The surface this binder covers is a shallow patch where two loops, one helix and a further loop come together. Much of it is greasy, with isoleucine, leucine, methionine, proline and phenylalanine side chains exposed, but lysines, acids and a histidine are scattered around and between them. A binder therefore has to fill hydrophobic ground while coping with charge at close quarters. The target is a glutaredoxin domain-containing protein from Bacillaceae; glutaredoxins are small proteins that use cysteine chemistry to reduce disulfide bonds. Both the structures and the gains or losses in binding described here were computed, not measured.

Target sequence: MKKNYGVTVFTMPHCPACINLKKWLIKENITFTEKDIIKDLKAQKEFEDLSLKYTPTIFIENGEETHKFIGAPIKELEKILLSESSSK

The binder was a nanobody, a single antibody domain that reaches its target mainly through three loops, CDR1, CDR2 and CDR3. Numbering runs sequentially along each chain.

Starting nanobody, the first baseline: QVQLQESGGGLVQPGGSLRLSCAASGSINSNQYVGWYRQAPGKQREPVAISFDESANYYAEPVKGRFTISRDNAQNKVYLQMNSLKPEDTAVYYCWLFDRRTMKFSWGQGTQVTVSS

A model of the two together, with the target as the first chain:
Amino acid sequence: MKKNYGVTVFTMPHCPACINLKKWLIKENITFTEKDIIKDLKAQKEFEDLSLKYTPTIFIENGEETHKFIGAPIKELEKILLSESSSK
Amino acid sequence: QVQLQESGGGLVQPGGSLRLSCAASGSINSNQYVGWYRQAPGKQREPVAISFDESANYYAEPVKGRFTISRDNAQNKVYLQMNSLKPEDTAVYYCWLFDRRTMKFSWGQGTQVTVSS
């Protein structure tokens, strides 16, 4: 059902794709850290330091691998976050 | 890159008022969030007031009811009306702009506001 990943989402206010992504994450009971680039100055600096150009931007990591997604690509997120990890 | 220039800071007694102004070198319209952050001595820079559009604003809790942000899109200016000033409002105030088209942030140089008797 779920994988042991850390999920981080860079967001901003008045961002429909951010709203849709968060709704999906909550619906699927996926724990995530939200980094609002407008209200959280540390998130804003991190966004700039990483040269990110889009919200939402999603990082999924397990300590060895980091996956980055732009926008709300639900089907691709399902493959990583909801797939069976031990099948292979 | 939008350039931002603040003005209107200074020394004021507690209970007084100041109006900060910020002139932007580019357009301020529905594509830009604009606002003010401040940094008090020994503290991290924090948001004070942000205008998302002509009707939607954010205010930090300590300034609600005392500070008012406004835009003049025709002149590409942003204002912060600060009333009932307290010593804890002493800080460098920075104009700030976020351009939603480019996803880039712009900062002013800052203007000092000092509230002291």
């Amino acid at each position: 059902m779920k994988k042991n990943y850390g999920v981080t989402v860079f967001t901003m206010p008045h961002c429909p794709a951010c709203i849709n992504l968060k709704k999906w994450l909550i619906k699927e009971n996926i724990t995530f850290t939200e980094k609002d680039i407008i209200k959280d100055l540390k998130a804003q600096k991190e966004f700039e330091d990483l040269s990110l150009k889009y919200t939402p931007t999603i990082f999924i990591e397990n300590g060895e691998e980091t996956h980055k997604f732009i926008g709300a690509p639900i089907k691709e997120l399902e493959k990583i976050l909801l797939s069976e990890s031990s099948s292979k | 890159q939008v350039q931002l220039q603040e003005s209107g800071g200074g020394l004021v007694q507690p209970g007084g008022s100041l109006r900060l102004s910020c002139a932007a070198s580019g357009s301020i319209n529905s594509n830009q969030y604009v606002g003010w952050y401040r940094q008090a001595p020994g503290k991290q820079r924090e948001p004070v007031a942000i205008s998302f559009d002509e009707s939607a604003n954010y205010y930090a809790e300590p300034v609600k009811g005392r500070f008012t942000i406004s835009r003049d899109n025709a002149q590409n200016k942003v204002y912060l009306q600060m009333n009932s000033l307290k010593p804890e409002d002493t800080a460098v105030y920075y104009c700030w702009l976020f351009d939603r088209r480019t996803m880039k942030f712009s900062w002013g140089q800052g203007t000092q506001v000092t509230v002291s008797s």

In the starting model, CDR3 lay over the middle of the patch. The binder's W96 and F98 sat against the target's I38, F98 also reached M12, F105 covered I37, Q44 and E48, and M103 nestled among F47, K53, Y54 and T55. The binder's K104 was near the target's K53, two positive charges close together. CDR2 covered the edge, with F52 against P13 and H14, and Y58 against K39. From CDR1, the Y33 side chain hydrogen-bonded to the backbone of P13. The framework residues Y37, R45 and W107 all touched L41. Each design below was compared with the baseline of the moment, and replaced it only if it ranked better.

The first design carried R100F, in CDR3, and ranked about the same as the baseline in silico. The binder's arginine had made only glancing contact with the target's M12 and H14, and the phenylalanine touched M12 just as lightly. Exchanging one marginal contact for another probably left little to gain or lose. The baseline stayed as it was.

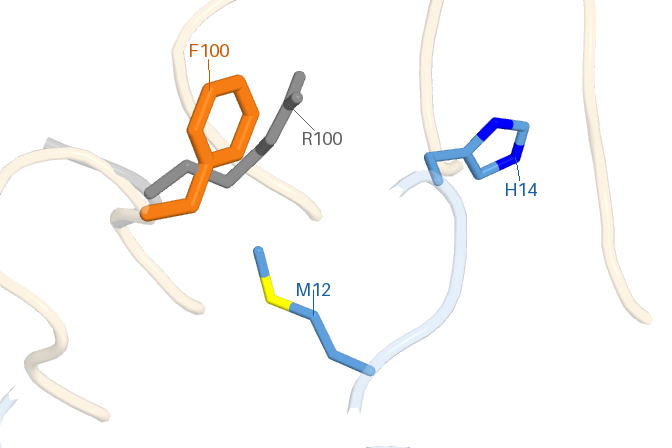
Close-up of R100F near the target's M12 and H14, with the old side chain in gray, the new one in orange and the target's residues in blue. These views use one predicted model apiece and draw its polar contacts as dashes; a bond that most other predictions lack is treated as absent in the text.

F52T, in CDR2, was predicted to bind about as well as the baseline, which was kept. The phenylalanine had rested on the target's P13 and H14, while the smaller threonine reached only H14. The lost contact with P13 did not show in the ranking, and the contacts do not say why.

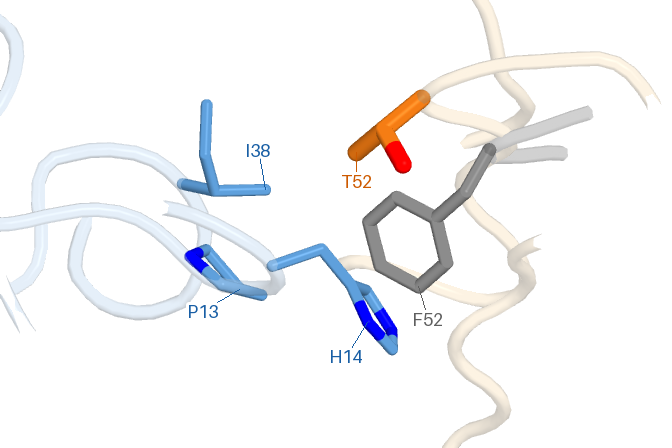
Close-up of F52T with the target's P13, H14 and I38.

At the same position, F52I also ranked level with the baseline, so nothing was carried forward. Like threonine, isoleucine kept H14 and lost P13. Nearby, the binder's I50 came into contact with the target's I38, a greasy pairing that may have made up for some of the loss.

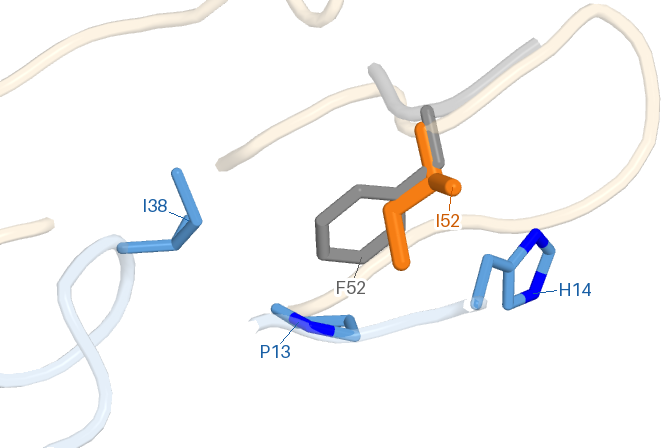
Close-up of F52I with the target's P13, H14 and I38.

F52Y was a better predicted binder than the baseline and replaced it. Tyrosine kept the aromatic ring and the same two neighbours on the target, P13 and H14. The contacts alone therefore do not explain the gain; the added hydroxyl, which makes the side chain more polar, may suit this partly polar edge.

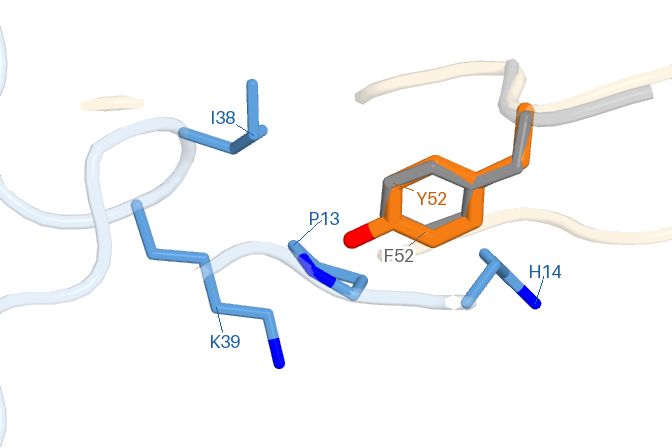
Close-up of F52Y with the target's P13, H14, I38 and K39.

Y33H+Y58I, one mutation in CDR1 and one in CDR2, ranked far worse than the new baseline, which stood. Y33 had hydrogen-bonded through its side chain to the backbone of the target's P13 and leaned on I38, while Y58 had covered K39. With both tyrosines gone, the model gave no trustworthy placement of the nanobody, so the new contacts cannot be read. Losing two aromatic anchors together is a plausible cause, but the design does not show which loss mattered more.

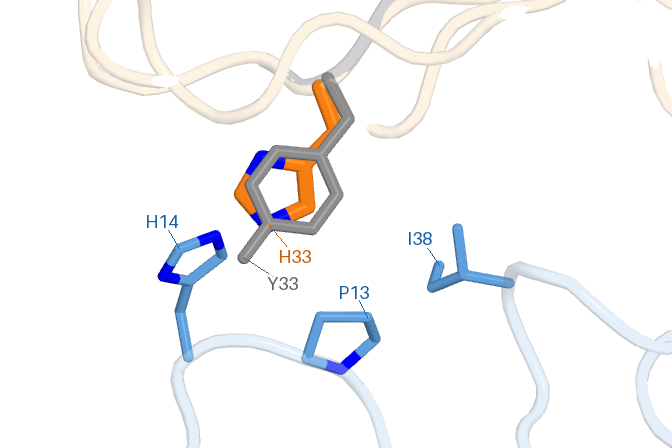
Close-up of Y33H, with the variant laid onto the earlier design's pose, beside the target's P13, H14 and I38.

A56D+Y58E+K104R combined two CDR2 mutations with one in CDR3, and outperformed the baseline in silico, becoming the next one. A56 had made no lasting contact, whereas D56 hydrogen-bonded to the target's H14. Y58 had lain against K39, and E58 formed a salt bridge with it. At position 104 the positive charge remained, but arginine was no longer held close to the target's K53. Opposite charges meeting at K39 probably helped, though the three contributions were not separated.

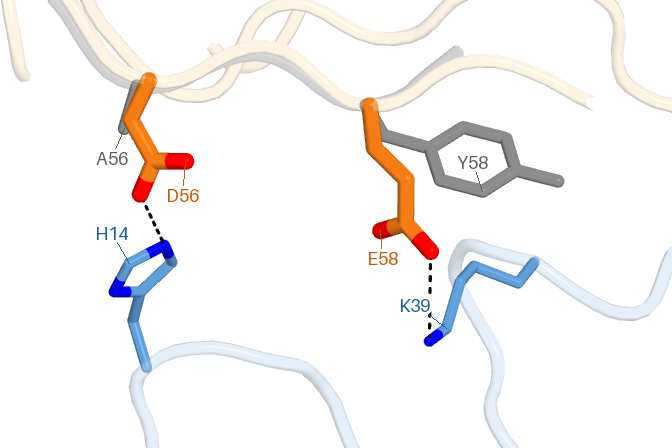
Close-up of Y58E and A56D with the target's H14 and K39.

Y33R+Y52R+D56E was a far poorer predicted binder, and the baseline was retained. The design removed the tyrosines that had engaged P13, H14 and I38, along with the aspartate that had hydrogen-bonded to H14. No reliable pose came back, so the fate of each contact is unknown. Two bulky positive charges in place of aromatic rings may well have been the main burden, but the mutations were only tried together.

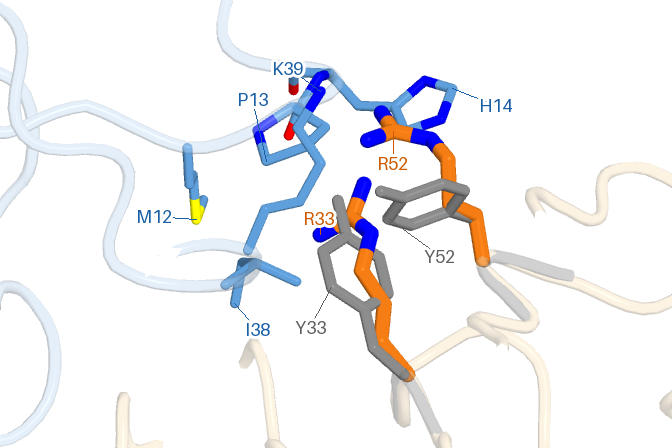
Close-up of Y52R and Y33R, with the variant laid onto the earlier design's pose, beside the target's M12, P13, H14, I38 and K39.

F98Y+R100K, both in CDR3, ranked far worse than the baseline, which did not change. F98 had been buried against the target's M12, I37 and I38; Y98 held on to M12 and I38 but lost I37. R100 had only grazed H14, and K100 found no stable partner. A polar hydroxyl in such a greasy spot could be costly, yet the contacts changed too little to account for so large a predicted drop, and the two mutations were not tested apart.

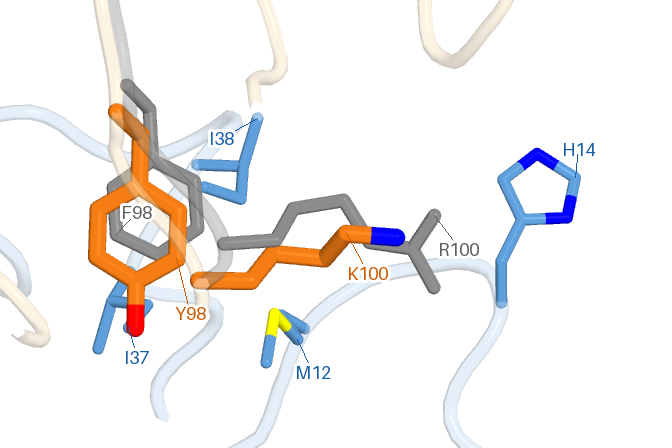
Close-up of F98Y and R100K with the target's M12, H14, I37 and I38.

E58K was a single mutation in CDR2, and its predicted binding was far weaker, so the baseline held. E58 had formed a salt bridge with the target's K39. Lysine reverses that charge and would set two positive groups against each other, which is the likely reason for the fall. The model did not settle on a dependable pose.

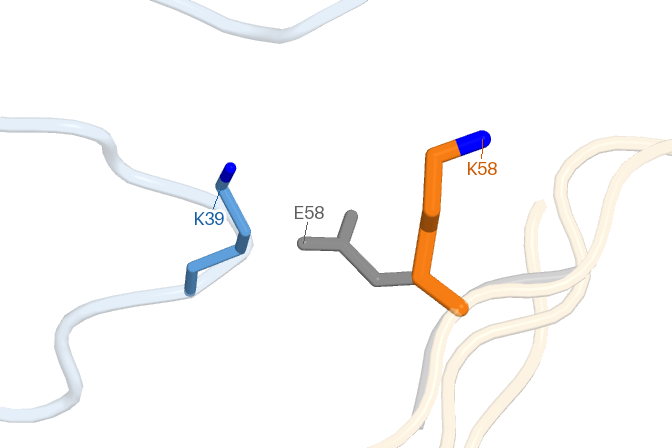
Close-up of E58K, with the variant laid onto the earlier design's pose, beside the target's K39.

Y52F+F105G ranked worse than the baseline, which was kept. F52 still covered the target's P13 and H14. In CDR3, however, F105 had filled the space around I37, I38, Q44 and E48, and glycine, with no side chain, merely grazed Q44 and E48. The binder's M103 also let go of Y54. New contacts appeared, from Y33 to M12 and from R104 to E48 and the backbone of L52, but they did not rescue the ranking. The missing ring at 105 is the likelier cause, although Y52F may have contributed.

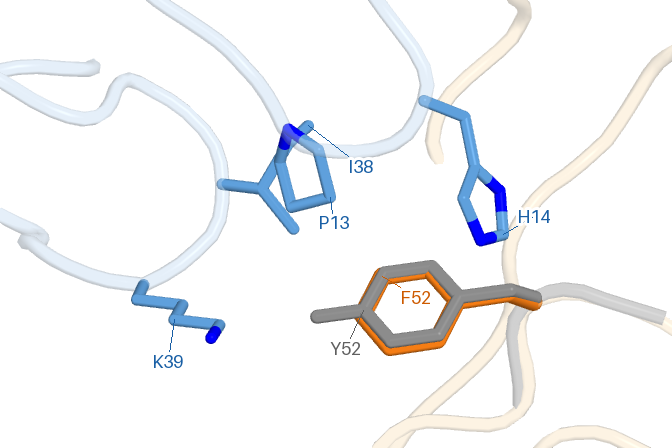
Close-up of Y52F with the target's P13, H14, I38 and K39.

Y52E+D56R, a pair in CDR2, underperformed the baseline by a wide margin in silico, leaving it in place. On paper the contacts looked respectable: E52 touched P13 and hydrogen-bonded to H14, R56 both hydrogen-bonded to and lay against H14, and the binder's Y33 reached P13. The contacts therefore do not explain the result. One possibility is that a charged side chain at 52 was a poor substitute for an aromatic ring.

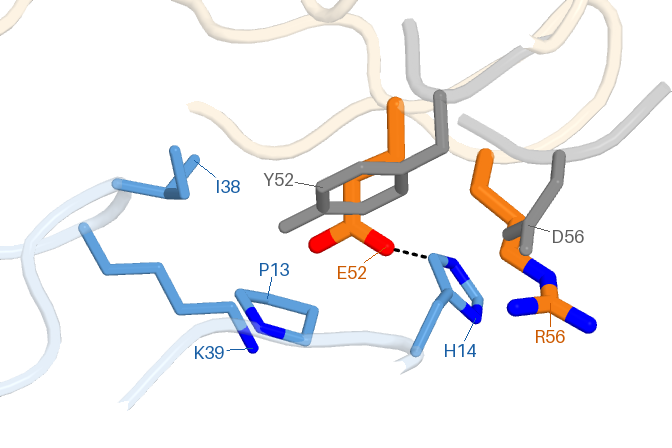
Close-up of Y52E and D56R with the target's P13, H14, I38 and K39.

E58R ranked far worse, and the baseline went forward unchanged. As with lysine at this position, the acid that had paired with the target's K39 became a positive side chain. The nanobody shifted in the model, and R58 ended up skimming H14 instead. Repulsion between like charges is the simplest reading.

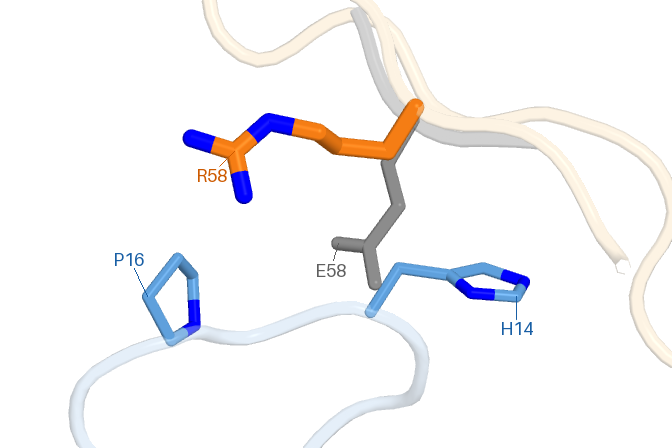
Close-up of E58R, with the old binder laid onto the new pose, beside the target's H14 and P16.

R100L+M103L, both in CDR3, gave stronger predicted binding than the baseline and became the new one. R100 had scarcely met H14, whereas L100 settled against M12. L103 kept M12, F47 and Y54, gained I37, lost K53, and formed a hydrogen bond from its own backbone to Q44. Elsewhere, the Y37 side chain hydrogen-bonded to the backbone of K39 and I50 touched K39, while F105 gave up I37 and E48. Greasy leucines among greasy neighbours may explain the gain, but the pair does not reveal which one was responsible.

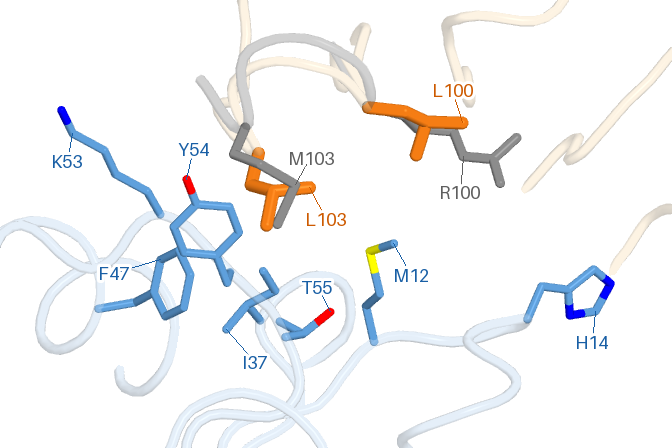
Close-up of M103L and R100L with the target's M12, H14, I37, F47, K53, Y54 and T55.

F98M, tested alone, was a poorer predicted binder, and the baseline stood. F98 had rested on the target's I37 and I38, but M98 kept only I38. The neighbourhood rearranged as well: Y37 lost its hydrogen bond to the backbone of K39, I50 moved from K39 to I38, F105 exchanged I38 for E48, and R104 came near the like-charged K53. Methionine is greasy too, so the loss of the flat aromatic ring is a reasonable suspect.

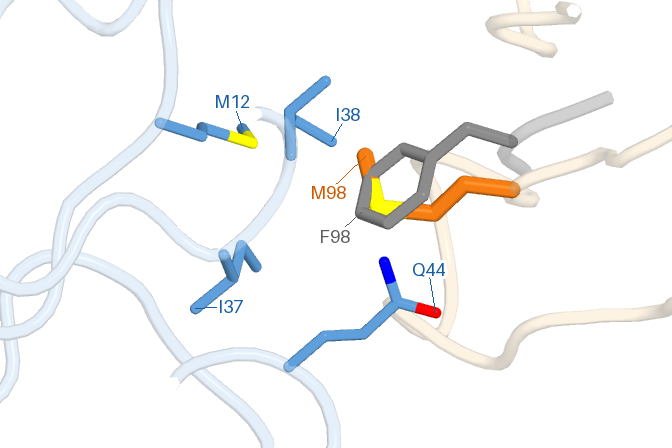
Close-up of F98M with the target's M12, I37, I38 and Q44.

D53T, in CDR2, left predicted binding essentially unchanged, and the baseline was not replaced. Neither the aspartate nor the threonine made a lasting contact with the target, which fits the flat result.

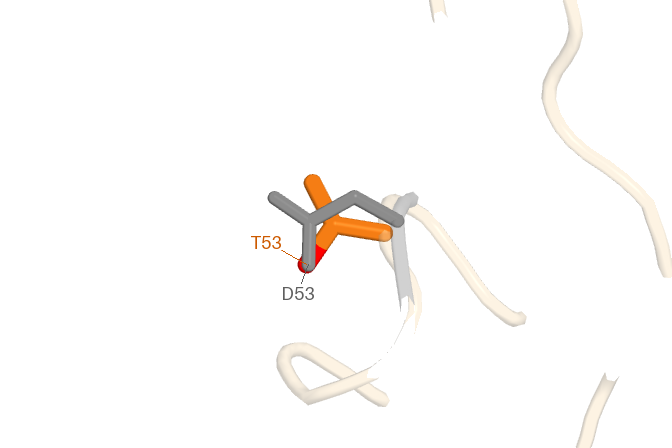
Close-up of D53T, where no target residue is close enough to be drawn.

L103K+R104G+F105L altered three neighbouring CDR3 residues and ranked far worse, so the baseline remained. L103 had touched M12, I37, F47 and Y54 and hydrogen-bonded through its backbone to Q44; K103 kept only Y54 and added K53, a like charge. R104 had lain along E48 and bonded to the backbone of L52, and glycine did neither. F105 had covered I38, L41 and Q44, while L105 met Q44 and E48. Losing greasy contact probably hurt, but the blame cannot be divided among the three.

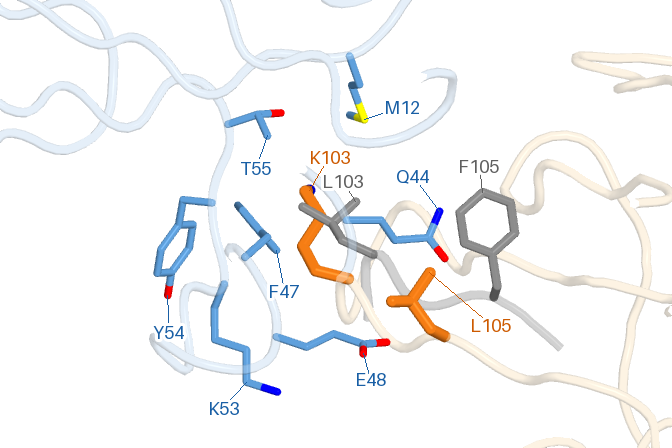
Close-up of L103K and F105L with the target's M12, Q44, F47, E48, K53, Y54 and T55.

Y52R, on its own in CDR2, was predicted to bind far more weakly than the baseline, which was retained. Y52 had covered P13 and H14, but R52 only brushed H14, and the nanobody adopted a different pose. Replacing an aromatic ring with a positive charge appears to suit this edge badly.

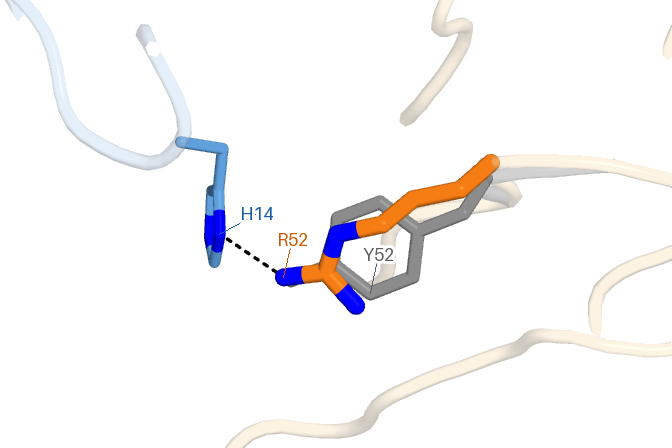
Close-up of Y52R, with the old binder laid onto the new pose, beside the target's H14.

Y52K+L103F ranked far worse in silico, and the baseline was unaffected. No pose could be trusted, so it is unclear what K52 or F103 would touch. The positive charge at 52 is a likely contributor, in keeping with Y52R, while the effect of phenylalanine at 103 remains unresolved.

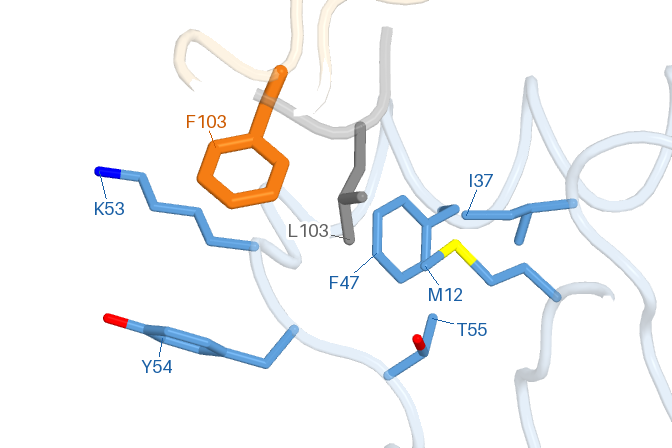
Close-up of L103F, with the variant laid onto the earlier design's pose, beside the target's M12, I37, F47, K53, Y54 and T55.

N31F+L103M, spanning CDR1 and CDR3, ranked about the same as the baseline, which was kept. Neither N31 nor F31 made a stable contact. M103 held M12 and F47 and regained K53, but lost I37, Y54 and the backbone hydrogen bond to Q44, while Y33 picked up M12. Leucine and methionine are both greasy and similar in size, which may be why the exchange was tolerated.

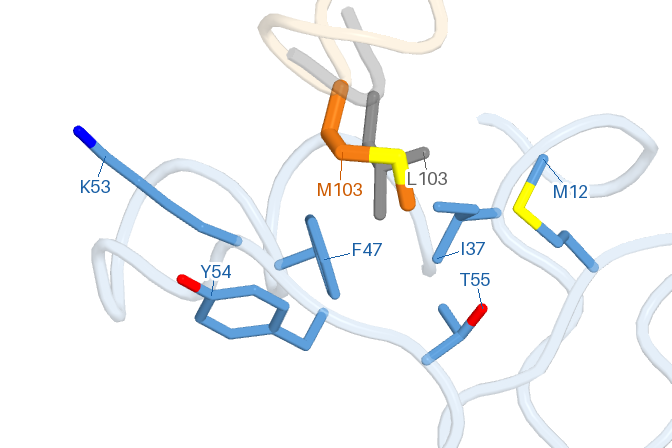
Close-up of L103M with the target's M12, I37, F47, K53, Y54 and T55.

The best design was therefore the one that introduced R100L+M103L, which also carried F52Y, A56D, Y58E and K104R. It ranked far better than the starting nanobody in silico.

Final nanobody: QVQLQESGGGLVQPGGSLRLSCAASGSINSNQYVGWYRQAPGKQREPVAISYDESDNEYAEPVKGRFTISRDNAQNKVYLQMNSLKPEDTAVYYCWLFDLRTLRFSWGQGTQVTVSS

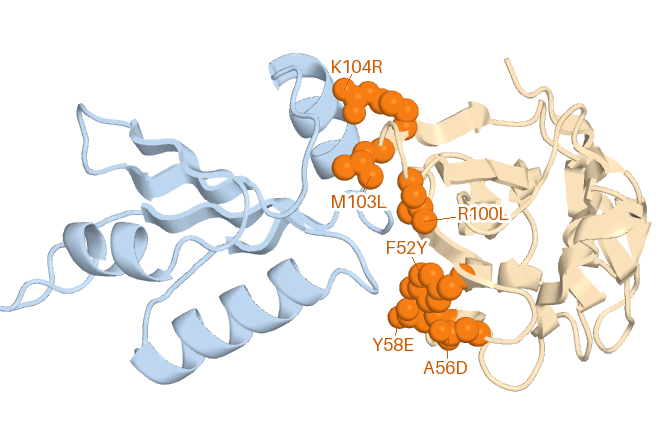
The whole final complex, with the target in pale blue, the binder in pale orange and the side chains that differ from the start as orange spheres.

What the predictions favor against this target is a greasy, largely aromatic core with well-placed charge at its rim. In CDR3, position 98 wants phenylalanine against I37 and I38: methionine alone ranked worse, and tyrosine failed in company with another mutation. Position 105 also seems to want its phenylalanine, though glycine and leucine were tried there only in combinations. Position 103 favors a greasy side chain such as leucine or methionine, and lysine there belonged to a design that fell badly. Leucine at 100, against M12, was part of an improvement, but its own share is unknown.

In CDR2, tyrosine was the best choice at 52, over P13 and H14. Phenylalanine, threonine and isoleucine were level with one another in the starting background, while arginine alone was strongly unfavorable, and lysine and glutamate appeared only in designs that ranked far worse. Position 58 calls for an acid facing K39, and the clearest warning of all is to keep lysine and arginine away from it. Aspartate at 56, hydrogen-bonded to H14, and arginine at 104, near E48 and L52, both arrived in a successful combination, so they are reasonable to keep but not proven individually. Y33 in CDR1 also looks worth preserving, since both designs that replaced it collapsed, though each carried other mutations. Position 53, which touches nothing, appears free to vary.